# Shaping a nanobody against a MarR-type protein

The target is an HTH marR-type domain-containing protein.

Target sequence: MKRQILDTLGELSFVSRGRLQEMARREGMTLQPFQQRVLSFVGRFPDQKQQQLMQQFGRDKGQVARAFKALEQQGLIRRCGRSTPKRIVQAEMTPEGEAYFQRLEQVRLTLAEAALEGFSEQEAHQLEAFLRRIIHNVGRTEETPSGQEPRE

Starting nanobody, numbered sequentially along the chain: QVQLVESGGGLVQAGDSLRLSCAASGRTFSLINMGWFRQALGKEREFVAVISSNGDNTYYTDSVKGRFTISRDNAKNTVYLQMNSLKPEDTAVYYCARARGRLPYVSSGESYFGYWGQGTQVTVSS

Structure prediction before any mutation:
Amino acid sequence: MKRQILDTLGELSFVSRGRLQEMARREGMTLQPFQQRVLSFVGRFPDQKQQQLMQQFGRDKGQVARAFKALEQQGLIRRCGRSTPKRIVQAEMTPEGEAYFQRLEQVRLTLAEAALEGFSEQEAHQLEAFLRRIIHNVGRTEETPSGQEPRE
Amino acid sequence: QVQLVESGGGLVQAGDSLRLSCAASGRTFSLINMGWFRQALGKEREFVAVISSNGDNTYYTDSVKGRFTISRDNAKNTVYLQMNSLKPEDTAVYYCARARGRLPYVSSGESYFGYWGQGTQVTVSS
Repeated sequence: MKRQILDTLGELSFVSRGRLQEMARREGMTLQPFQQRVLSFVGRFPDQKQQQLMQQFGRDKGQVARAFKALEQQGLIRRCGRSTPKRIVQAEMTPEGEAYFQRLEQVRLTLAEAALEGFSEQEAHQLEAFLRRIIHNVGRTEETPSGQEPRE
Repeated sequence: QVQLVESGGGLVQAGDSLRLSCAASGRTFSLINMGWFRQALGKEREFVAVISSNGDNTYYTDSVKGRFTISRDNAKNTVYLQMNSLKPEDTAVYYCARARGRLPYVSSGESYFGYWGQGTQVTVSS
């Protein structure tokens, strides 16, 4: 059962990502899937640098750089010029990028409502609590002692 | 770089008030939900309060409702916890916390927060 639960969560992630892209396409949103994921990450994590994006997406630097350039060319992000000299780039949302991001967030809400249709409030709360416990347990397998400082 | 620095703790008597402040770094403070947690000696860290990025939504743990008020000043990059009618059971280290990212909801869950201050001690004598 335990292995099956983790496999099912992986399947859920895959199906949900595909459905989100399909719903965004129907809303007339024209970004390519990877560009859309990068924009969403920039919008949700405004303090993250390009290096952290590389870790999150598991992509080579060229692919991430091309996505940034495409987003800049469409006026959805702009580069922050106060980064350190070692190729660390921080992107900021433009008003147009913010609007696009908010439309994506609305699509995510619609998907969440559909995915949990028929669940009672008690069932939804219990599910969230269980998922949080799983997340905590997985994090402990790589956790260092509590004296570790926050990282830039 | 996100940094949070709490201040305003101290030793007070039951019934007194204290106001905690948390100075946050960075230009994105106004986009991010903020909260307060506390940890009493020998206990797990527990949720106290959370406030949305624009200040319109707040949520409190039951034991502090009506006594504590969370607020924020986005121009000063500061979040506050006004603690009135303090009780000995409020004795704890109080931690300022910042949400992991921009989320359209507030939450009391510890994993919702990704950045923490070093804490400030509040001691309430009987």

Every structure and every effect on binding described here comes from computation, with no experiment behind it.

## CDR1 and CDR3 around the target's loop

Does a variant with T to Y at position 28 and L to F at position 31 retain less affinity than the starting design? Yes, it is predicted to retain far less. Both original CDR1 residues rest against the target's loop residue P46, and T28 also hydrogen-bonds to target D47. The variant cannot be placed reliably on the target, perhaps because two aromatic rings crowd this loop. The starting design stays.

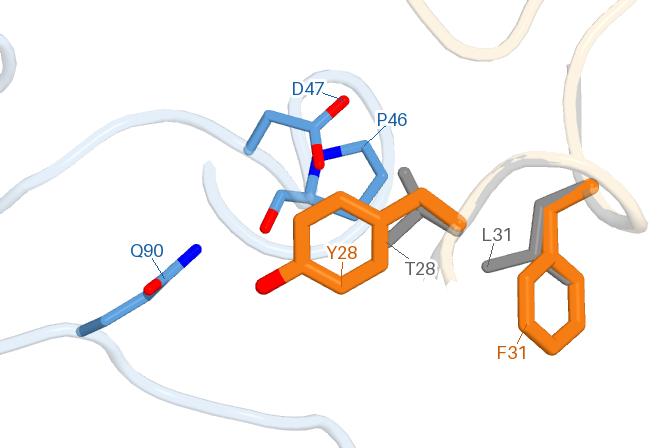
T to Y at position 28 and L to F at position 31 are laid onto the earlier pose, with old side chains gray, new ones orange, and target P46, D47 and Q90 blue. These views use one predicted model apiece and draw its polar contacts as dashes; the discussion ignores those that don't recur across predictions.

How would you rate L to Y at position 31 with R to Q at position 102: helps, hurts, or neutral? It hurts predicted binding badly. The binder's R102, in CDR3, lies against target R44, P46 and F101, hydrogen-bonds to the backbone of target G43 and R44, and forms a salt bridge with target E98. Glutamine is shorter and uncharged, so it cannot make that bridge, which may be why no dependable pose emerges.

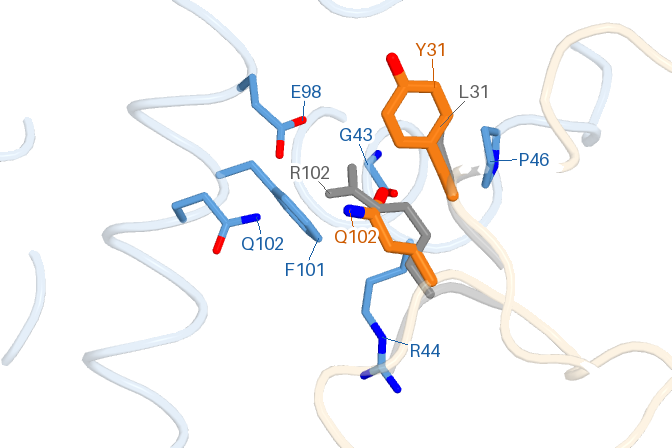
R to Q at position 102 and L to Y at position 31 are overlaid on the earlier pose near target R44, P46, E98 and F101.

Would you call L to V at position 31 with S to V at position 111 a gain or a loss for binding? Seemingly a large loss, as modelled. The binder's L31 meets target P46, while its S111 only grazes target R132. Valine may be too short to reach the proline, but the variant's placement is too uncertain to tell.

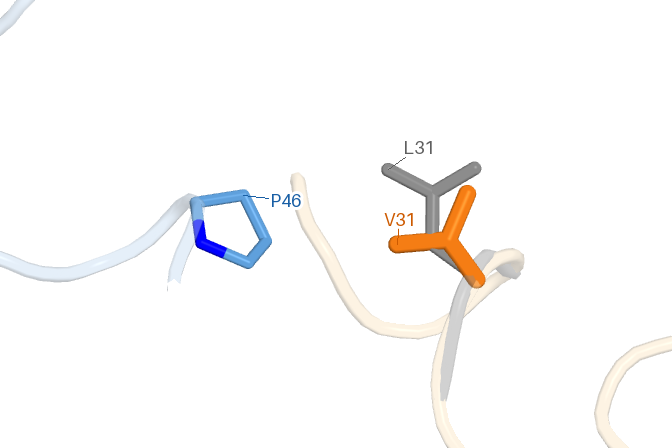
L to V at position 31 is laid onto the earlier pose beside target P46.

Is a variant with T to I at position 28 and R to D at position 102 a weaker or stronger partner? Much weaker, the prediction suggests, and without a settled pose. Isoleucine has no hydroxyl to offer target D47, and aspartate brings a negative charge where arginine pairs with target E98. Either substitution could be responsible.

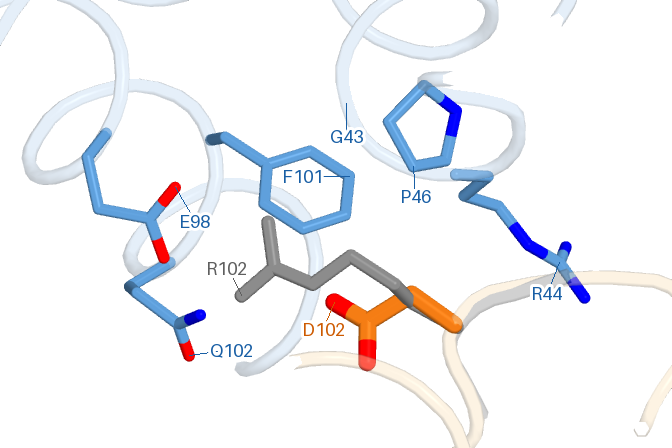
R to D at position 102 is overlaid on the earlier pose among target R44, P46, E98 and F101.

If we are choosing designs to keep, should R to Y at position 98 with S to N at position 111 bind worse than the starting design? Yes, it is expected to bind far worse. The binder's R98 forms a salt bridge with target D47, which neutral tyrosine cannot replace. That seems costlier than disturbing the light touch of S111 on target R132, though there is no trustworthy pose to confirm it.

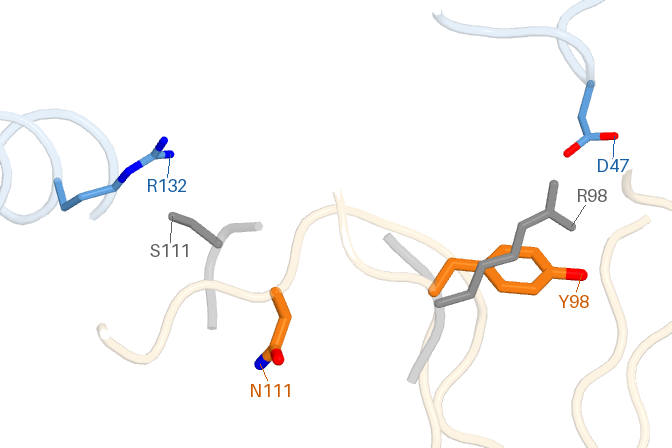
R to Y at position 98 and S to N at position 111 are laid onto the earlier pose with target D47 and R132.

Does T to Y at position 28 with R to Q at position 98 leave the binder with less affinity? Yes, much less is predicted. Both original residues hold target D47, one by a hydrogen bond and the other by a salt bridge. The new contacts are uncertain, but that aspartate plausibly loses two partners at once.

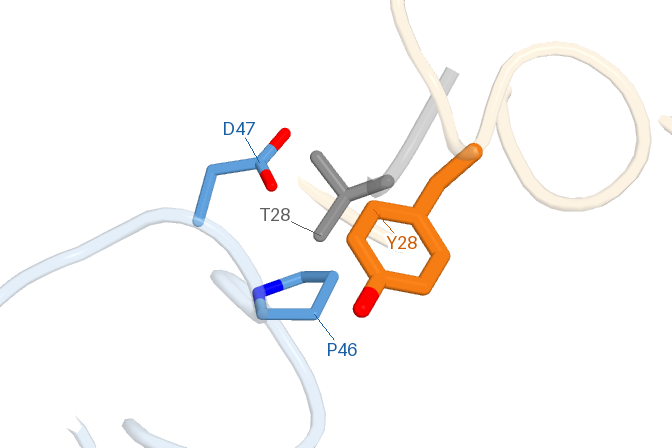
T to Y at position 28 appears beside target P46 and D47.

Does R to P at position 27 with L to Y at position 31 help, hurt, or make no difference? It hurts computed binding. Proline cannot keep the salt bridge from binder R27 to target E92 and may constrain CDR1, while tyrosine adds bulk where leucine meets target P46. Again the pose is unresolved, and the starting design remains the best design so far.

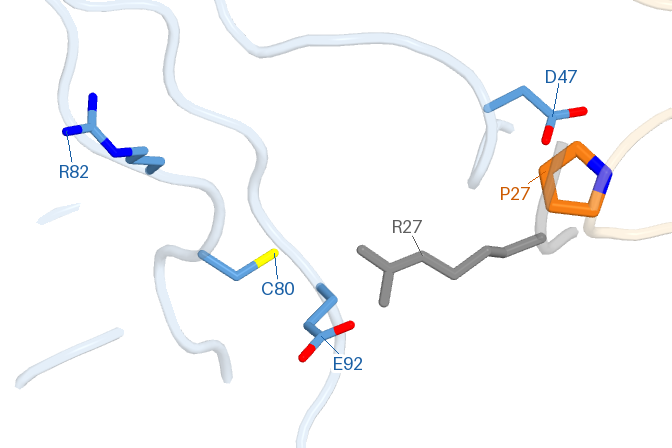
R to P at position 27 is shown with target D47, C80, R82 and E92.

## CDR3 along the target's helices

In your view, is G to M at position 101 with R to H at position 102 a gain or a loss? A large predicted loss, it seems. The binder's G101 only brushes target R44 and F45, and where methionine would sit is unclear, since the variant has no reliable placement. Histidine, shorter than arginine and mostly neutral, is probably a poor partner for target E98.

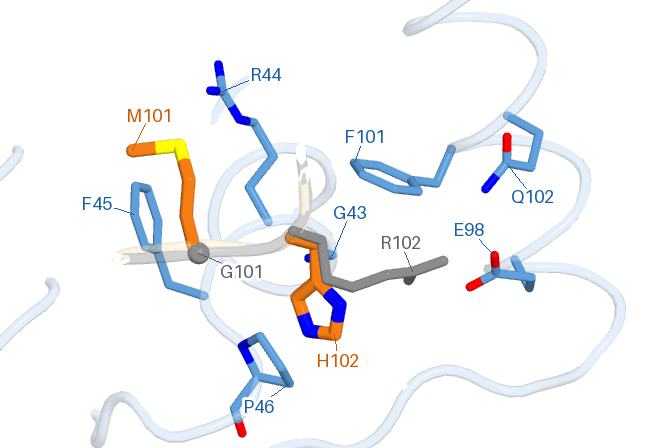
R to H at position 102 and G to M at position 101 are overlaid on the earlier pose near target R44, F45, P46 and E98.

Does G to E at position 101 with L to R at position 103 make a weaker or stronger partner? Stronger, it appears from the prediction. Where glycine hardly reaches the target, the binder's E101 lies against target R44 and F45 and forms a salt bridge with R44. At position 103, a faint leucine contact gives way to a positive charge close to that same arginine, which looks unfavorable. The glutamate is thus the likelier source of the gain, although neither substitution is tested alone. Both are carried forward.

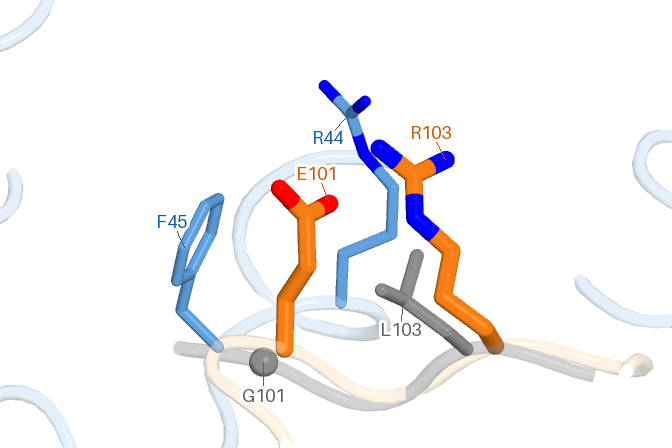
G to E at position 101 and L to R at position 103 appear with target R44 and F45.

As we decide what to keep, should R to D at position 98 with P to N at position 104 bind worse than the best design so far? Yes, worse binding is expected. The binder's D98 loses the bridge to target D47 and finds no lasting contact, as might be expected of two like charges. Its N104 only skims target E105, Q106 and L109, much as proline skims E105. The pose shifts, and the variant is set aside.

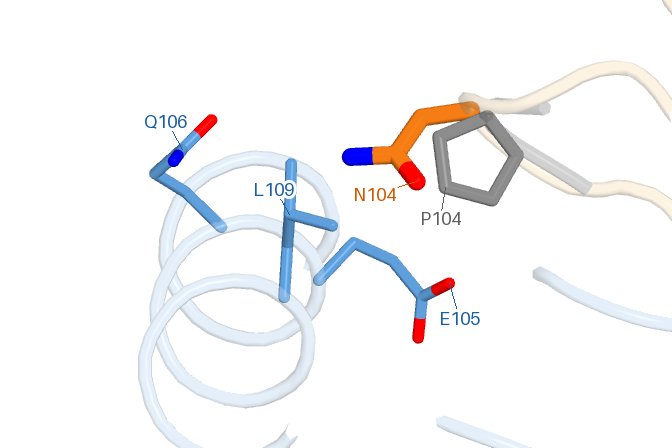
P to N at position 104 is shown near target E105, Q106 and L109.

Does a variant with P to F at position 104 and G to F at position 109 retain less affinity than the best design so far? No, it is predicted to hold more. In place of proline's glancing contact, the binder's F104 settles against target F101, Q102 and E105. Its F109 covers target H125, E128 and A129, whereas glycine has no steady partner. The rings probably bury helical surface that the smaller residues leave open, since even polar side chains have carbon stems to lean on. Both substitutions are kept.

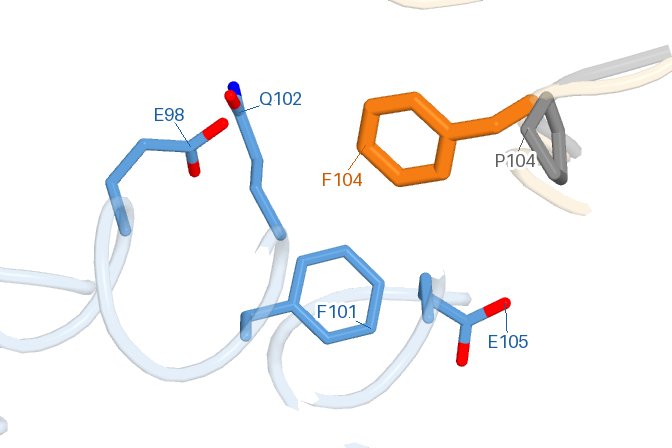
P to F at position 104 is shown with target E98, F101, Q102 and E105.

What is your rating of L to E at position 31 with F to Y at position 109: helps, hurts, or neutral? It hurts modelled binding severely. The binder's E31 scarcely reaches target P46, and its charge seems ill suited to that nonpolar ring. Its Y109 keeps target H125 but loses E128 and A129. The pose also shifts, and binder E101 no longer nestles against target R44. Neither substitution is kept.

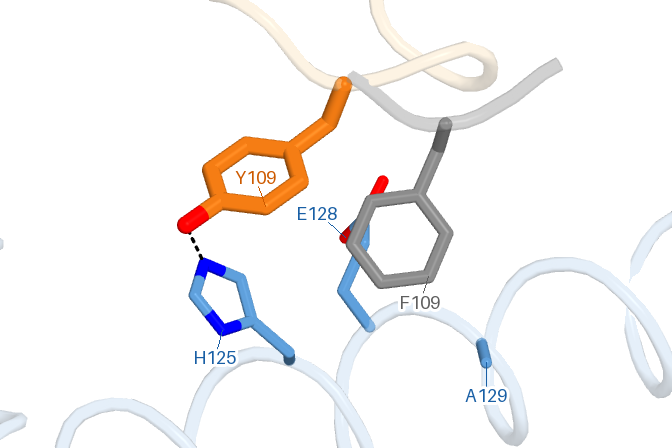
F to Y at position 109 appears beside target H125, E128 and A129.

Would you judge E to D at position 101 with S to G at position 111 a gain or a loss? Seemingly a loss in predicted binding. The binder's D101 still touches target R44 and F45 but lacks the salt bridge, perhaps because it is one carbon shorter. Glycine gives up serine's contact with target R132, and binder F109 trades target H125 for R132. The best design so far is unchanged.

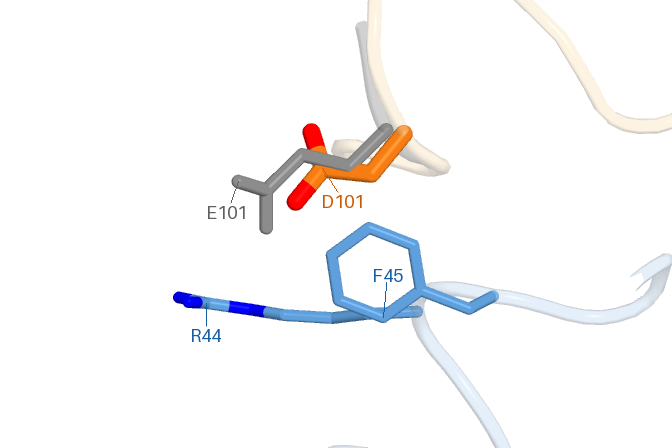
E to D at position 101 is shown with target R44 and F45.

## The target's loop and the helix at R132

Is a variant with I to F at position 32 and R to K at position 100 a weaker or stronger partner? Apparently stronger, as computed. The binder's I32 contacts only target P46, whereas F32 spans P46 and D47, although binder T28 loses its own contact with the proline. Position 100 just grazes target F45 with either side chain. Broader coverage of the loop may explain the gain, but the lysine's share is unknown. Both substitutions go forward.

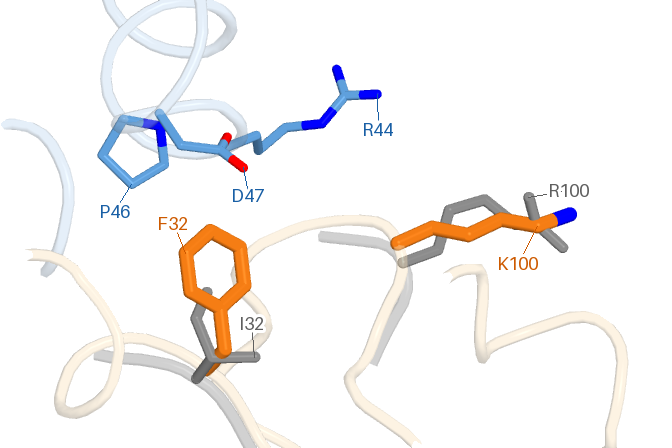
I to F at position 32 and R to K at position 100 appear with target R44, P46 and D47.

Before we keep or discard it, should a variant with R to Y at position 102 and S to N at position 111 bind worse than the best design so far? Yes, far worse by prediction, with no convincing pose. The binder's S111 makes only slight contact with target R132 here, so suspicion falls on tyrosine, which offers bulk but no positive charge for target E98.

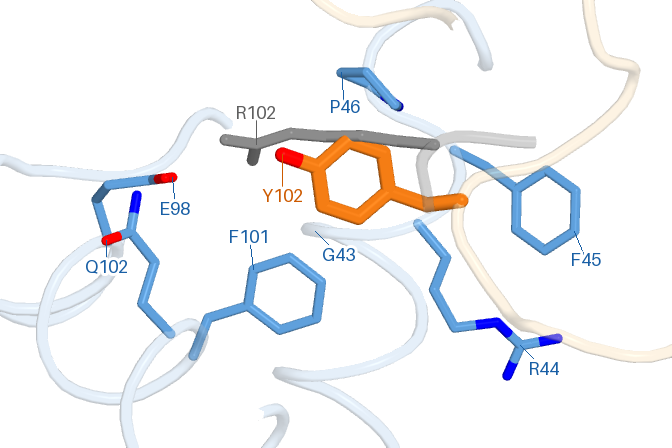
R to Y at position 102 is laid onto the earlier pose among target R44, P46, E98 and F101.

Does R to E at position 98 with S to T at position 111 retain less affinity than the best design so far? Yes, it is predicted to retain less. The binder's T111 sits more firmly on target R132, its Y59 gains a hydrogen bond to target E121, and its R103 gains a salt bridge with target E105. These apparently fail to repay the losses: binder positions 98 and 28 both let go of target D47, and F109 leaves target A129. The variant is dropped.

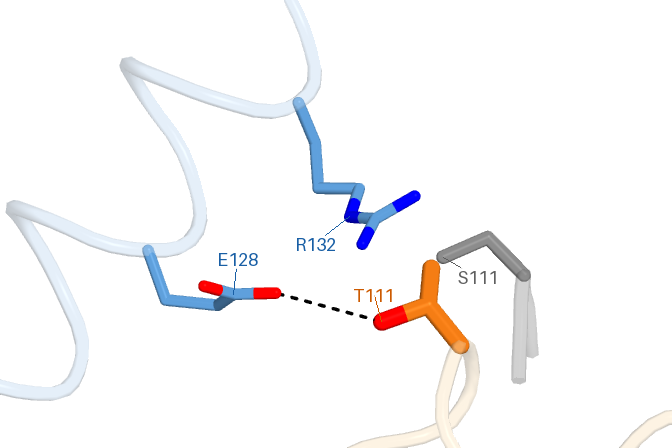
S to T at position 111 is shown near target E128 and R132.

## The whole interface

The best design overall carries F32, K100, E101, R103, F104 and F109, and is predicted to bind far better than the starting design, in a confidently modelled pose.

Final sequence: QVQLVESGGGLVQAGDSLRLSCAASGRTFSLFNMGWFRQALGKEREFVAVISSNGDNTYYTDSVKGRFTISRDNAKNTVYLQMNSLKPEDTAVYYCARAKERRFYVSSFESYFGYWGQGTQVTVSS

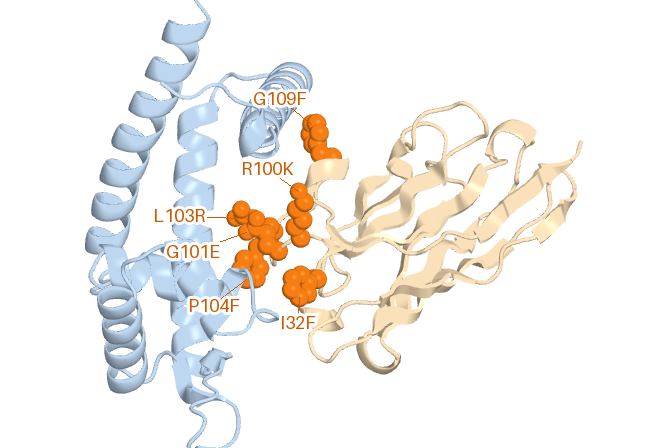
The final complex shows the target in pale blue and the binder in pale orange, with side chains that differ from the start as orange spheres.

What, then, does this target want? The predictions favor three salt bridges made by long side chains: binder R98 with target D47, binder E101 with target R44, and binder R102 with target E98. Around target P46 and D47, they favor a small, polar T28 beside nonpolar L31 and aromatic F32. On the helices, they favor phenylalanine at binder position 104, against target F101, Q102 and E105, and at position 109, against target H125, E128 and A129. The binder's Y112 adds a hydrogen bond to target E128.

The predictions argue against replacing the binder's R98 or R102, shortening its E101, or making its L31 smaller, aromatic or charged. No variant that alters binder T28 or S111 comes out ahead either. Because every variant changes two positions, these preferences are inferred from pairs, but together they favor keeping the charged anchors while adding contact where the binder hardly reaches the target.